The site on this DUF4358 domain-containing protein from Eubacterium mixes exposed tyrosines with acidic, basic and amide side chains, spread over helices and loops. A binder has to cover those rings while accommodating polar groups that are already well served by water. Everything said here about binding comes from computed structures, and neither the poses nor the outcomes were measured.

Target sequence: MKKLFAILVCGLMITVSGCGSNKSDNETTQSSQNVESKSVKDIYASVSTMAEGKLTELDPQYLSNYYGIDTADLDEYVFAQSDTPESSAETIIIIKSADTSKFDSYKTSFENYKKQKSQELTNYNLPDQAKLVDKSKVVEKGNYLYLVISKNADEIIDTIEKNI

Starting binder, 64 residues with two helices: SKIEENMQIVQRVRQILQQQRLKILEEVREETKGDENGEEIIKEAARNLLKIEIEIIRALIKAL

Co-folded model of the target and the binder:
């Protein structure tokens, strides 16, 4: 019986095994130039190495289809989560928009996300990760809105704020 | 709107997956009752189900 449960769960994993790492893309160059104000992508590149684990940027449809944030309203954004989301809640979201009229709505969306994520992690016996989510803050500064969930959140936030 | 419709689809699929997860974990809990390794088996099953759910939701979001 125990082997059947493990096999059943592993079988589900196998069926989902599409290669999740096909997010290639290539580009071409490191286009990050020495401009006076860094782009959100460049800020993320600076802080992504400060994360405990490896993060993956998610497609723009995550902000819209999962969080209700229309990316057409944003000037720039990044949304990245842990490569091992089944064991790590580590997350970096950075949004920039000259029009801040929807920032209160976006903050509400992120707070609802945190509440759902924390409950999910608690229910799945990851209370230390749920604690990281609970401690995190949705921060607004000027034209920027950001959320950092990480053991290293303070240092990551300091770096974001030095570059905006 | 299209964004609101897509959010409803994603939330409905999440609810279905969450219901399936709870059923599977309850079955694992019953099957491992009294097993000295039962808590570890339940933790491993929970991690695998969470990974599968996240991957399914990611695929759904890209397809919408």
């Amino acid at each position: 019986m125990k082997k059947l449960f493990a096999i059943l769960v592993c079988g589900l994993m196998i069926t989902v095994s599409g290669c999740g790492s096909n997010k290639s893309d290539n580009e071409t160059t490191q286009s990050s130039q020495n401009v006076e104000s860094k782009s959100v992508k460049d800020i993320y590149a600076s802080v992504s190495t400060m994360a405990e684990g490896k993060l993956t940027e998610l497609d723009p449809q995550y902000l819209s289809n999962y969080y209700g944030i229309d990316t057409a309203d944003l000037d720039e954004y990044v949304f990245a989560q842990s490569d091992t989301p089944e064991s790590s809640a580590e997350t970096i979201i950075i949004i920039k928009s000259a029009d801040t009229s929807k920032f209160d709505s976006y903050k509400t969306s992120f707070e609802n996300y945190k509440k759902q994520k924390s409950q999910e992690l608690t229910n799945y016996n990851l209370p230390d990760q749920a604690k990281l989510v609970d401690k995190s803050k949705v921060v607004e500064k000027g034209n920027y809105l950001y959320l950092v969930i990480s053991k290293n959140a303070d240092e990551i936030i300091d770096t974001i704020e030095k570059n905006i | 709107s299209k964004i609101e419709e897509n959010m409803q689809i994603v939330q409905r699929v999440r609810q279905i997956l969450q219901q399936q997860r709870l059923k599977i974990l309850e079955e694992v809990r019953e099957e491992t009752k009294g097993d000295e390794n039962g808590e570890e088996i339940i933790k491993e099953a929970a991690r695998n189900l969470l990974k599968i759910e996240i991957e399914i939701i990611r695929a759904l979001i890209k397809a919408l």

Each candidate was compared with the working design, meaning the best so far. All replacements were in the binder.

## Candidate 1: R14H, L64H

R14H with L64H was disfavored by the calculation. On helix 1, R14 had lain against target Y66 and hydrogen bonded to it and to Q116, while the terminal L64 only grazed target N65. The new complex could not be placed reliably. Histidine's shorter reach at 14 is a possible cause, though neither replacement was tested alone.

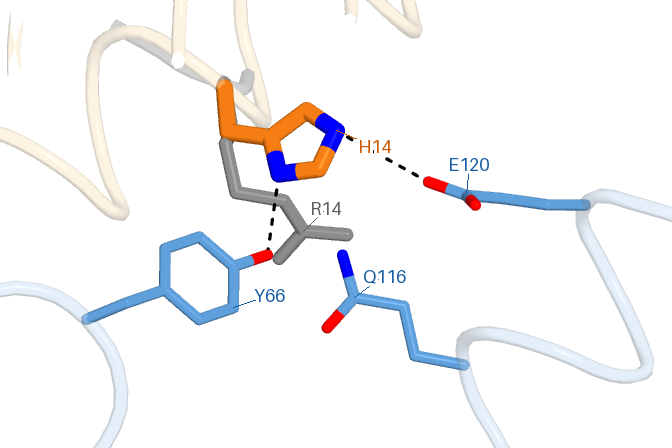
R14H near target Y66, Q116 and E120, with the old side chain gray, the new one orange and target residues blue. Throughout, dashed lines are the polar contacts of just the one model drawn; only those that persist from model to model count as bonds in the text.

## Candidate 2: A45I, R47H

The calculation was indifferent to A45I plus R47H, both on helix 2. Position 45 had no lasting partner before or after, and H47 brushed target E86 much as arginine had brushed E86 and S87. The pose shifted and binder K62 stopped packing on target D59. The starting design was kept.

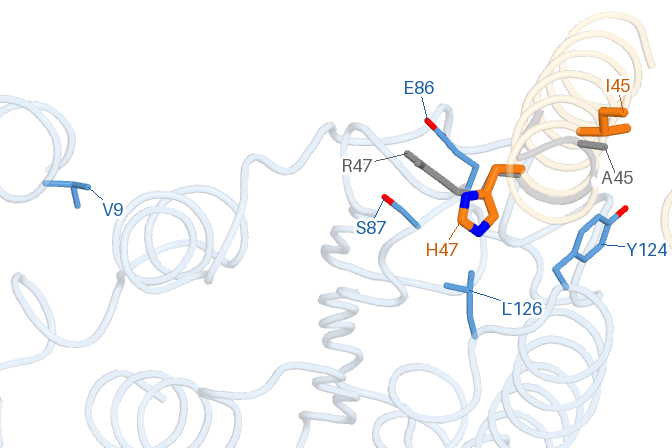
R47H and A45I with target V9, E86, S87, Y124 and L126.

## Candidate 3: E27L, A45G, R47K

E27L, A45G and R47K were together disfavored, and no dependable pose emerged. Binder E27 and A45 had made no steady target contact, and R47 only skimmed target E86 and S87, so lost contacts hardly explain the result. Glycine may have weakened helix 2.

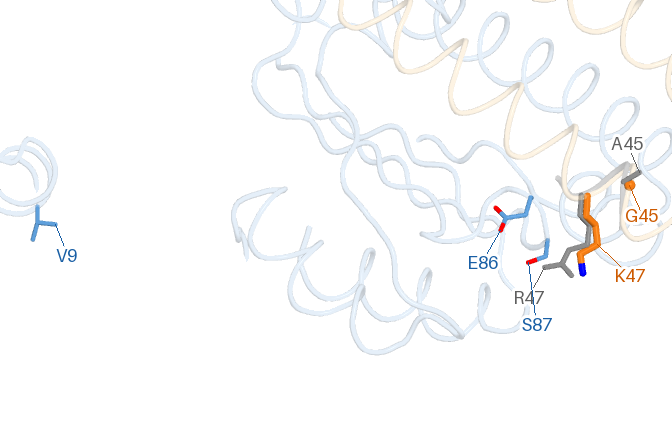
R47K and A45G with target V9, E86 and S87.

## Candidate 4: D35F, I52M

D35F with I52M was neither favored nor disfavored, and was dropped. Phenylalanine in the binder's loop gave up a salt bridge to target K2, and M52 lost isoleucine's faint contact with target L12 and M13. Binder R47 gained packing on target E86, while K62 lost it on target D59. The salt bridge appeared dispensable.

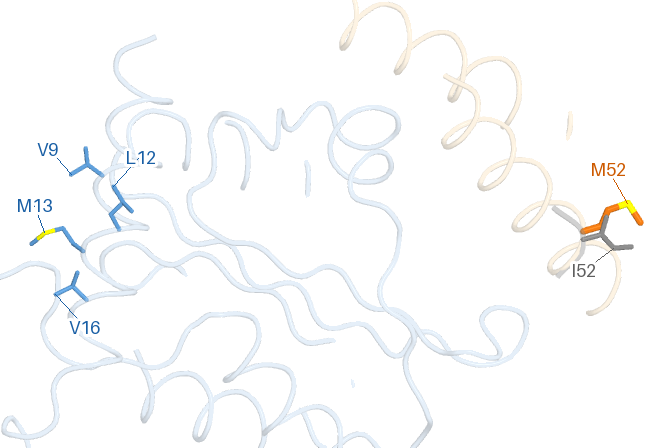
I52M beside target V9, L12, M13 and V16.

## Candidate 5: L22Q, L50Y

The calculation strongly favored L22Q with L50Y. On helix 2, L50 had rested on target E86, E120 and Y124. Tyrosine kept those partners, reached L121 and L126, and hydrogen bonded to K117 and E120. Nearby, binder R47 and I54 gained packing on target E86, and E53 on target Y124.

A ring with a polar tip suits a pocket lined by both leucines and charges. Position 22 had no steady partner in either form, so Y50 was the likelier contributor, although it was not isolated. This became the working design.

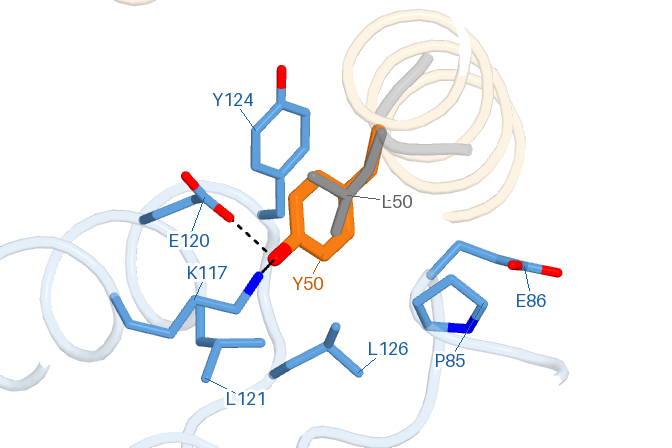
L50Y among target P85, E86, K117, E120, L121, Y124 and L126.

## Candidate 6: M7F, Y50L

M7F combined with Y50L was strongly disfavored. On helix 1, M7 had covered target N65, Y67 and G68, while the return to leucine at 50 removed the ring and its hydrogen-bonding hydroxyl. The predicted pose was too uncertain to show new contacts, and the loss could not be assigned to either replacement.

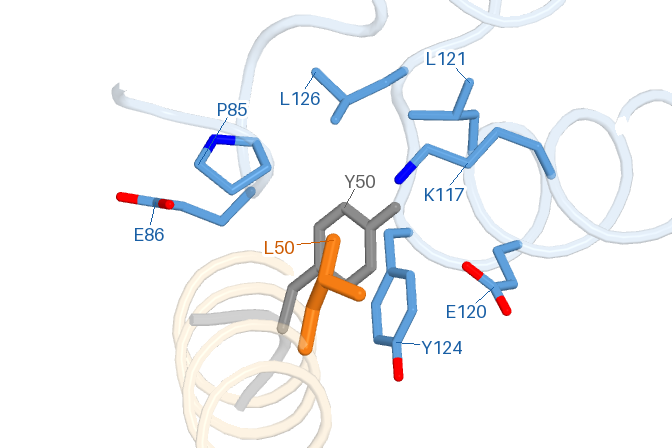
Y50L with target P85, E86, K117, E120, L121, Y124 and L126.

## Candidate 7: K51N, I54L

K51N and I54L, both on helix 2, were heavily disfavored. N51 still touched target E86 but lacked lysine's complementary charge, and L54 held target P85 while losing E86. Binder Y50 also lost target L121, and R58 its hydrogen bond to target Q81. Small changes beside the acidic loop may have loosened the neighboring contacts.

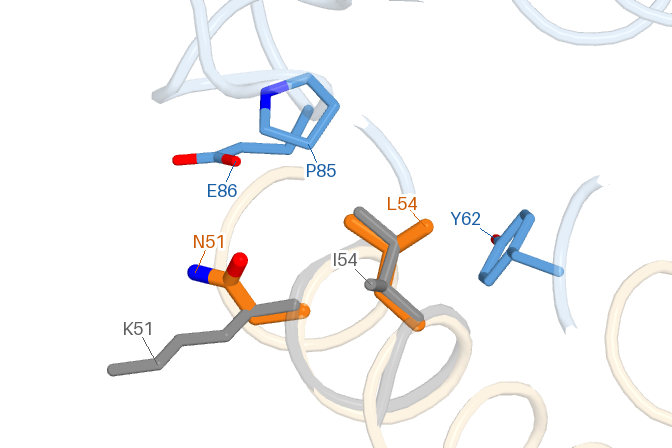
I54L and K51N near target Y62, P85 and E86, with the old binder laid onto the new pose.

## Candidate 8: I3F, K62D

The calculation had no real preference about I3F with K62D, so the working design stayed. Near the binder's N-terminus, phenylalanine covered the same target S64, G68 and D70 as isoleucine. At the end of helix 2, D62 put a like charge near target D59, where lysine had packed. Both ends seemed tolerant, unless the effects cancelled.

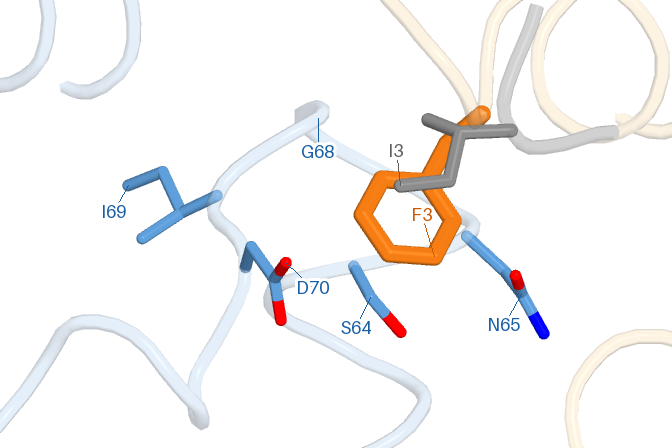
I3F against target S64, N65, G68, I69 and D70, with the old binder laid onto the new pose.

## Candidate 9: M7F, R21N, R58N

M7F, R21N and R58N were strongly favored as a set. F7 kept target Y67 and G68 and exchanged N65 for Y66. N21 gave up arginine's packing on target N123 but stayed on Y124 and hydrogen bonded to it. N58 retained packing on target Y62, while losing L58 and the hydrogen bonds to Y62 and Q81.

Along helix 1, Q18 gained a hydrogen bond to target E120, Q22 met N123 and L25 met Y124, although N6 slipped off N65. Shorter side chains may have let the helices settle closer. All three replacements entered the working design, with the credit undivided.

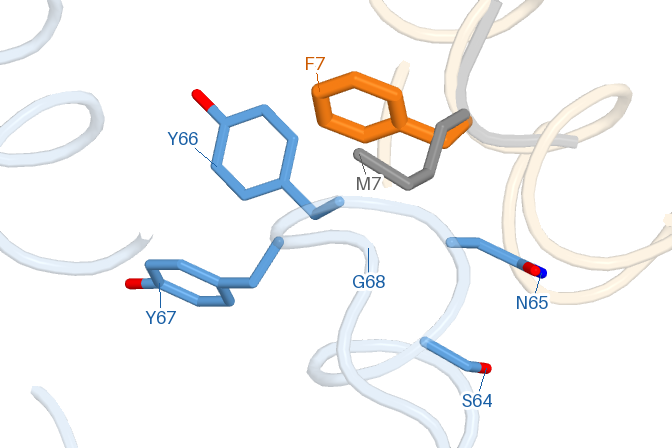
M7F beside target S64, N65, Y66, Y67 and G68.

## Candidate 10: Q18W, A46V

The calculation disfavored Q18W with A46V. Tryptophan traded glutamine's hydrogen bond to target E120 for packing on N123 and Y124, and V46 touched Y124 as alanine had. Binder N21, Q22 and L25 all lost their packing on that patch, suggesting that the added bulk displaced useful neighbors.

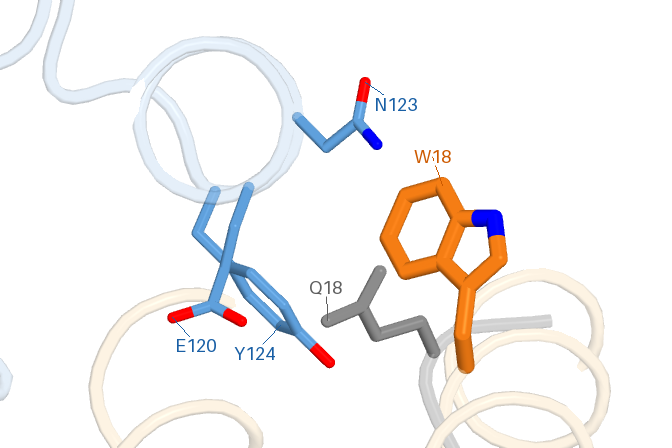
Q18W with target E120, N123 and Y124.

## Candidate 11: R14K, R47G

R14K plus R47G came out about level and was not kept. Lysine preserved the salt bridge to target E120 but lost Y66 and Q116, while glycine gave up most contact with target E86 and S87. Binder Q18 gained target Y124, V10 lost N65 and Y66, and I61 lost a backbone hydrogen bond. Positive charge may have been enough at 14.

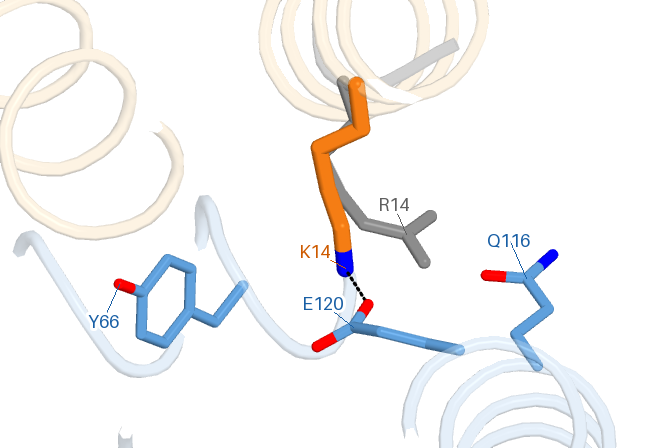
R14K near target Y66, Q116 and E120.

## Candidate 12: L25F, K51E

L25F with K51E was disfavored by the calculation. F25 lay on target Y124 just as leucine had, whereas E51 set a negative charge against target E86, where lysine had packed. Binder Q11 gained a hydrogen bond to the backbone of target N65, but I3, R47 and I61 each lost a contact. Repulsion at 51 is a plausible explanation.

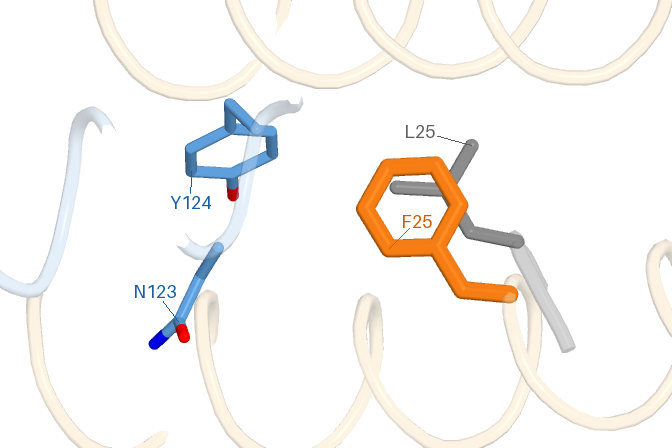
L25F beside target N123 and Y124.

## Candidate 13: N6T, L25W, Y50D

The calculation strongly disfavored N6T, L25W and Y50D together. Position 6 still only grazed target N65, and W25 added target N123 to leucine's contact with Y124. D50 kept none of tyrosine's partners. The pose shifted, pulling binder N21 off target Y124 and V10 off Y66, despite new contacts from Q22, I42 and K43. A short acid was probably a poor fit between target E86 and E120.

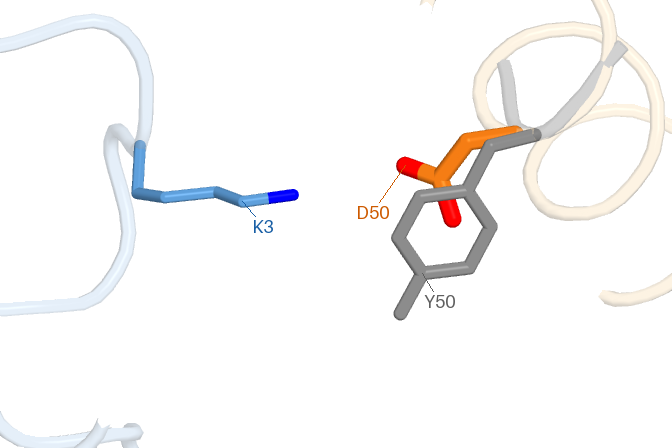
Y50D with target K3, with the old binder laid onto the new pose.

## Candidate 14: N21V, E53I, N58Y

N21V, E53I and N58Y were disfavored. V21 and I53 still packed on target Y124 but could no longer hydrogen bond to it, and Y58 touched target Y62 as asparagine had. The binder moved, and its I3 left target S64, G68 and D70. Removing E53's like charge near target E120 did not offset the losses, perhaps because Y124 benefits from polar partners.

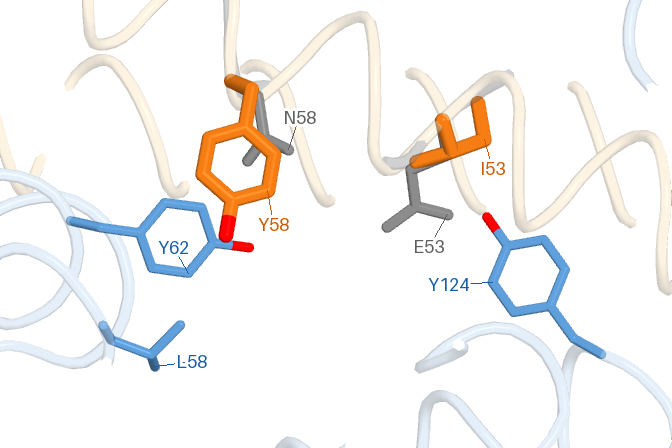
N58Y and E53I near target L58, Y62 and Y124, with the old binder laid onto the new pose.

## Candidate 15: Q22M, Y50L, I54L

With Q22M, Y50L and I54L, the calculation found little difference, and the working design stood. M22 lost a hydrogen bond to the backbone of target N123 but packed on both N123 and Y124. L50 lost tyrosine's hydrogen bonds and its reach to target L121 and L126, and L54 kept only target P85.

The contacts do not explain this tolerance, since Y50L and I54L had each appeared in a strongly disfavored candidate. Methionine or the replacements from candidate 9 may have compensated.

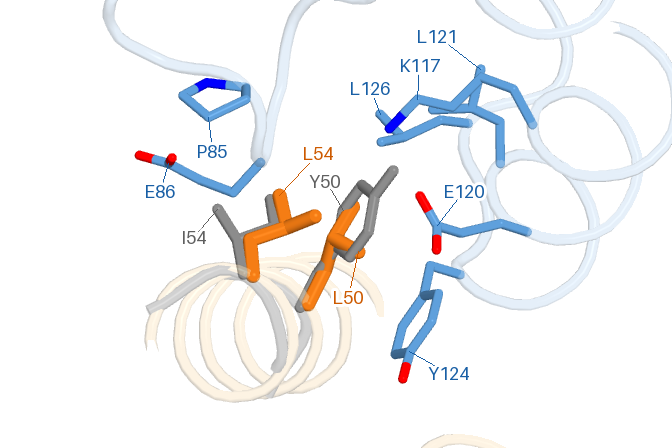
Y50L and I54L with target P85, E86, K117, E120, L121, Y124 and L126.

## Candidate 16: I57V, K62D

I57V with K62D was favored by the calculation. V57 packed on target Y66, where isoleucine had found no steady partner, and D62 hydrogen bonded to target Y62, where lysine had only brushed D59. Binder N58 and Q11 gained hydrogen bonds to target Y66 and the N65 backbone, respectively, while I3, V10 and I61 each lost a contact.

K62D had been part of an unchanged result in candidate 8, so its value may depend on its neighbors, or the smaller valine may have improved the fit. Both were carried forward.

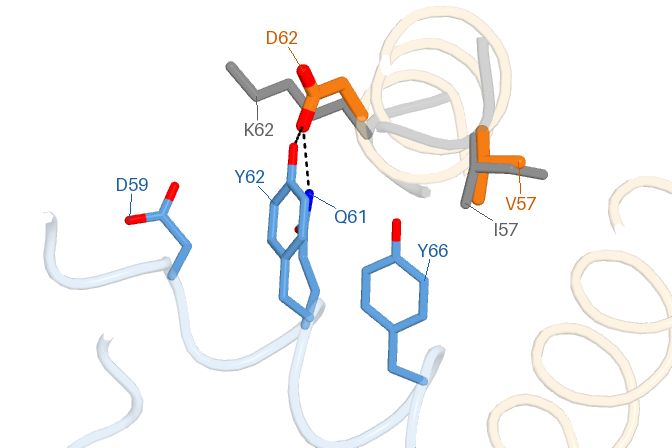
K62D and I57V beside target D59, Q61, Y62 and Y66.

## Candidate 17: Y50W, I54M, D62M

Y50W, I54M and D62M were strongly disfavored. Tryptophan hydrogen bonded to the backbone of target P85 but lost L121, L126 and the bonds to K117 and E120. M54 kept target P85 and E86, while M62 exchanged the hydrogen bond to target Y62 for packing on Q61. Binder Q11 and Q18 also lost hydrogen bonds, though R14 gained one. The larger ring may have been unable to sit as tyrosine did.

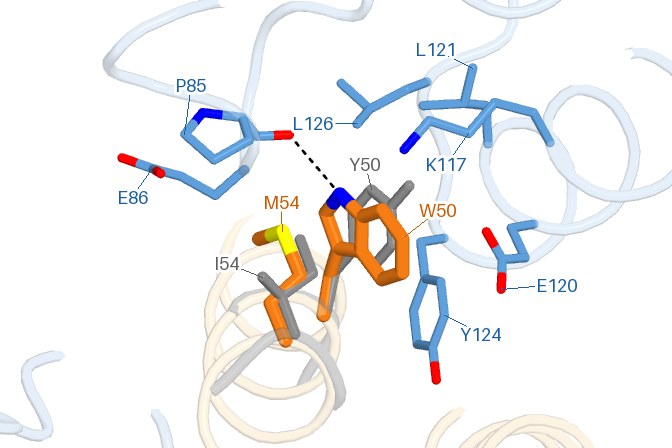
Y50W and I54M among target P85, E86, K117, E120, L121, Y124 and L126, with the old binder laid onto the new pose.

## What the predictions favor

The best design was candidate 16, which carried M7F, R21N, L22Q, L50Y, I57V, R58N and K62D. It was strongly favored over the start and had a confidently predicted interface.

Final sequence: SKIEENFQIVQRVRQILQQQNQKILEEVREETKGDENGEEIIKEAARNLYKIEIEIVNALIDAL

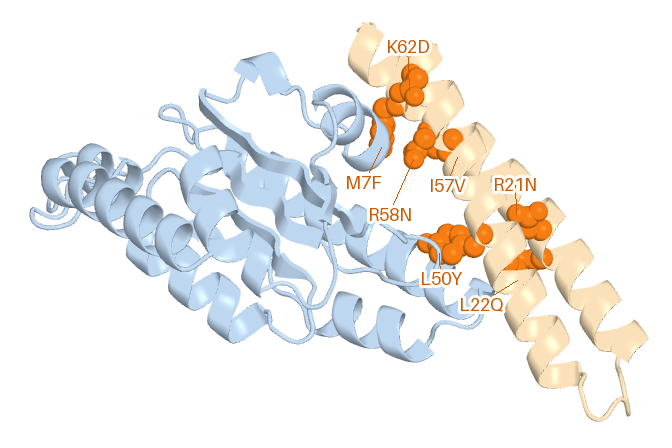
The final complex, with the target pale blue, the binder pale orange and side chains that differ from the start as orange spheres.

The predictions favored a binder that engaged both tyrosine patches. Around target Y124, this meant tyrosine at binder 50, reaching L121 and L126 and hydrogen bonding to K117 and E120, although leucine was tolerated in one background. Polar N21 and E53 bonded to target Y124, compact A46 and L25 packed against it, and Q18 and a positive residue at 14 served target E120. Binder R47, K51 and I54 covered the target's P85 to S87 loop.

Around target Y62 and Y66, the favored combination was an aromatic ring at binder 7, aliphatic residues at 57 and 61, and short hydrogen-bonding side chains at 58 and 62. Because replacements came in groups, these preferences remain inferences. The predictions argued against acids at binder 50 or 51, tryptophan at 18 or 50, added bulk crowding target Y124, and exchanging that tyrosine's polar partners for purely hydrophobic ones.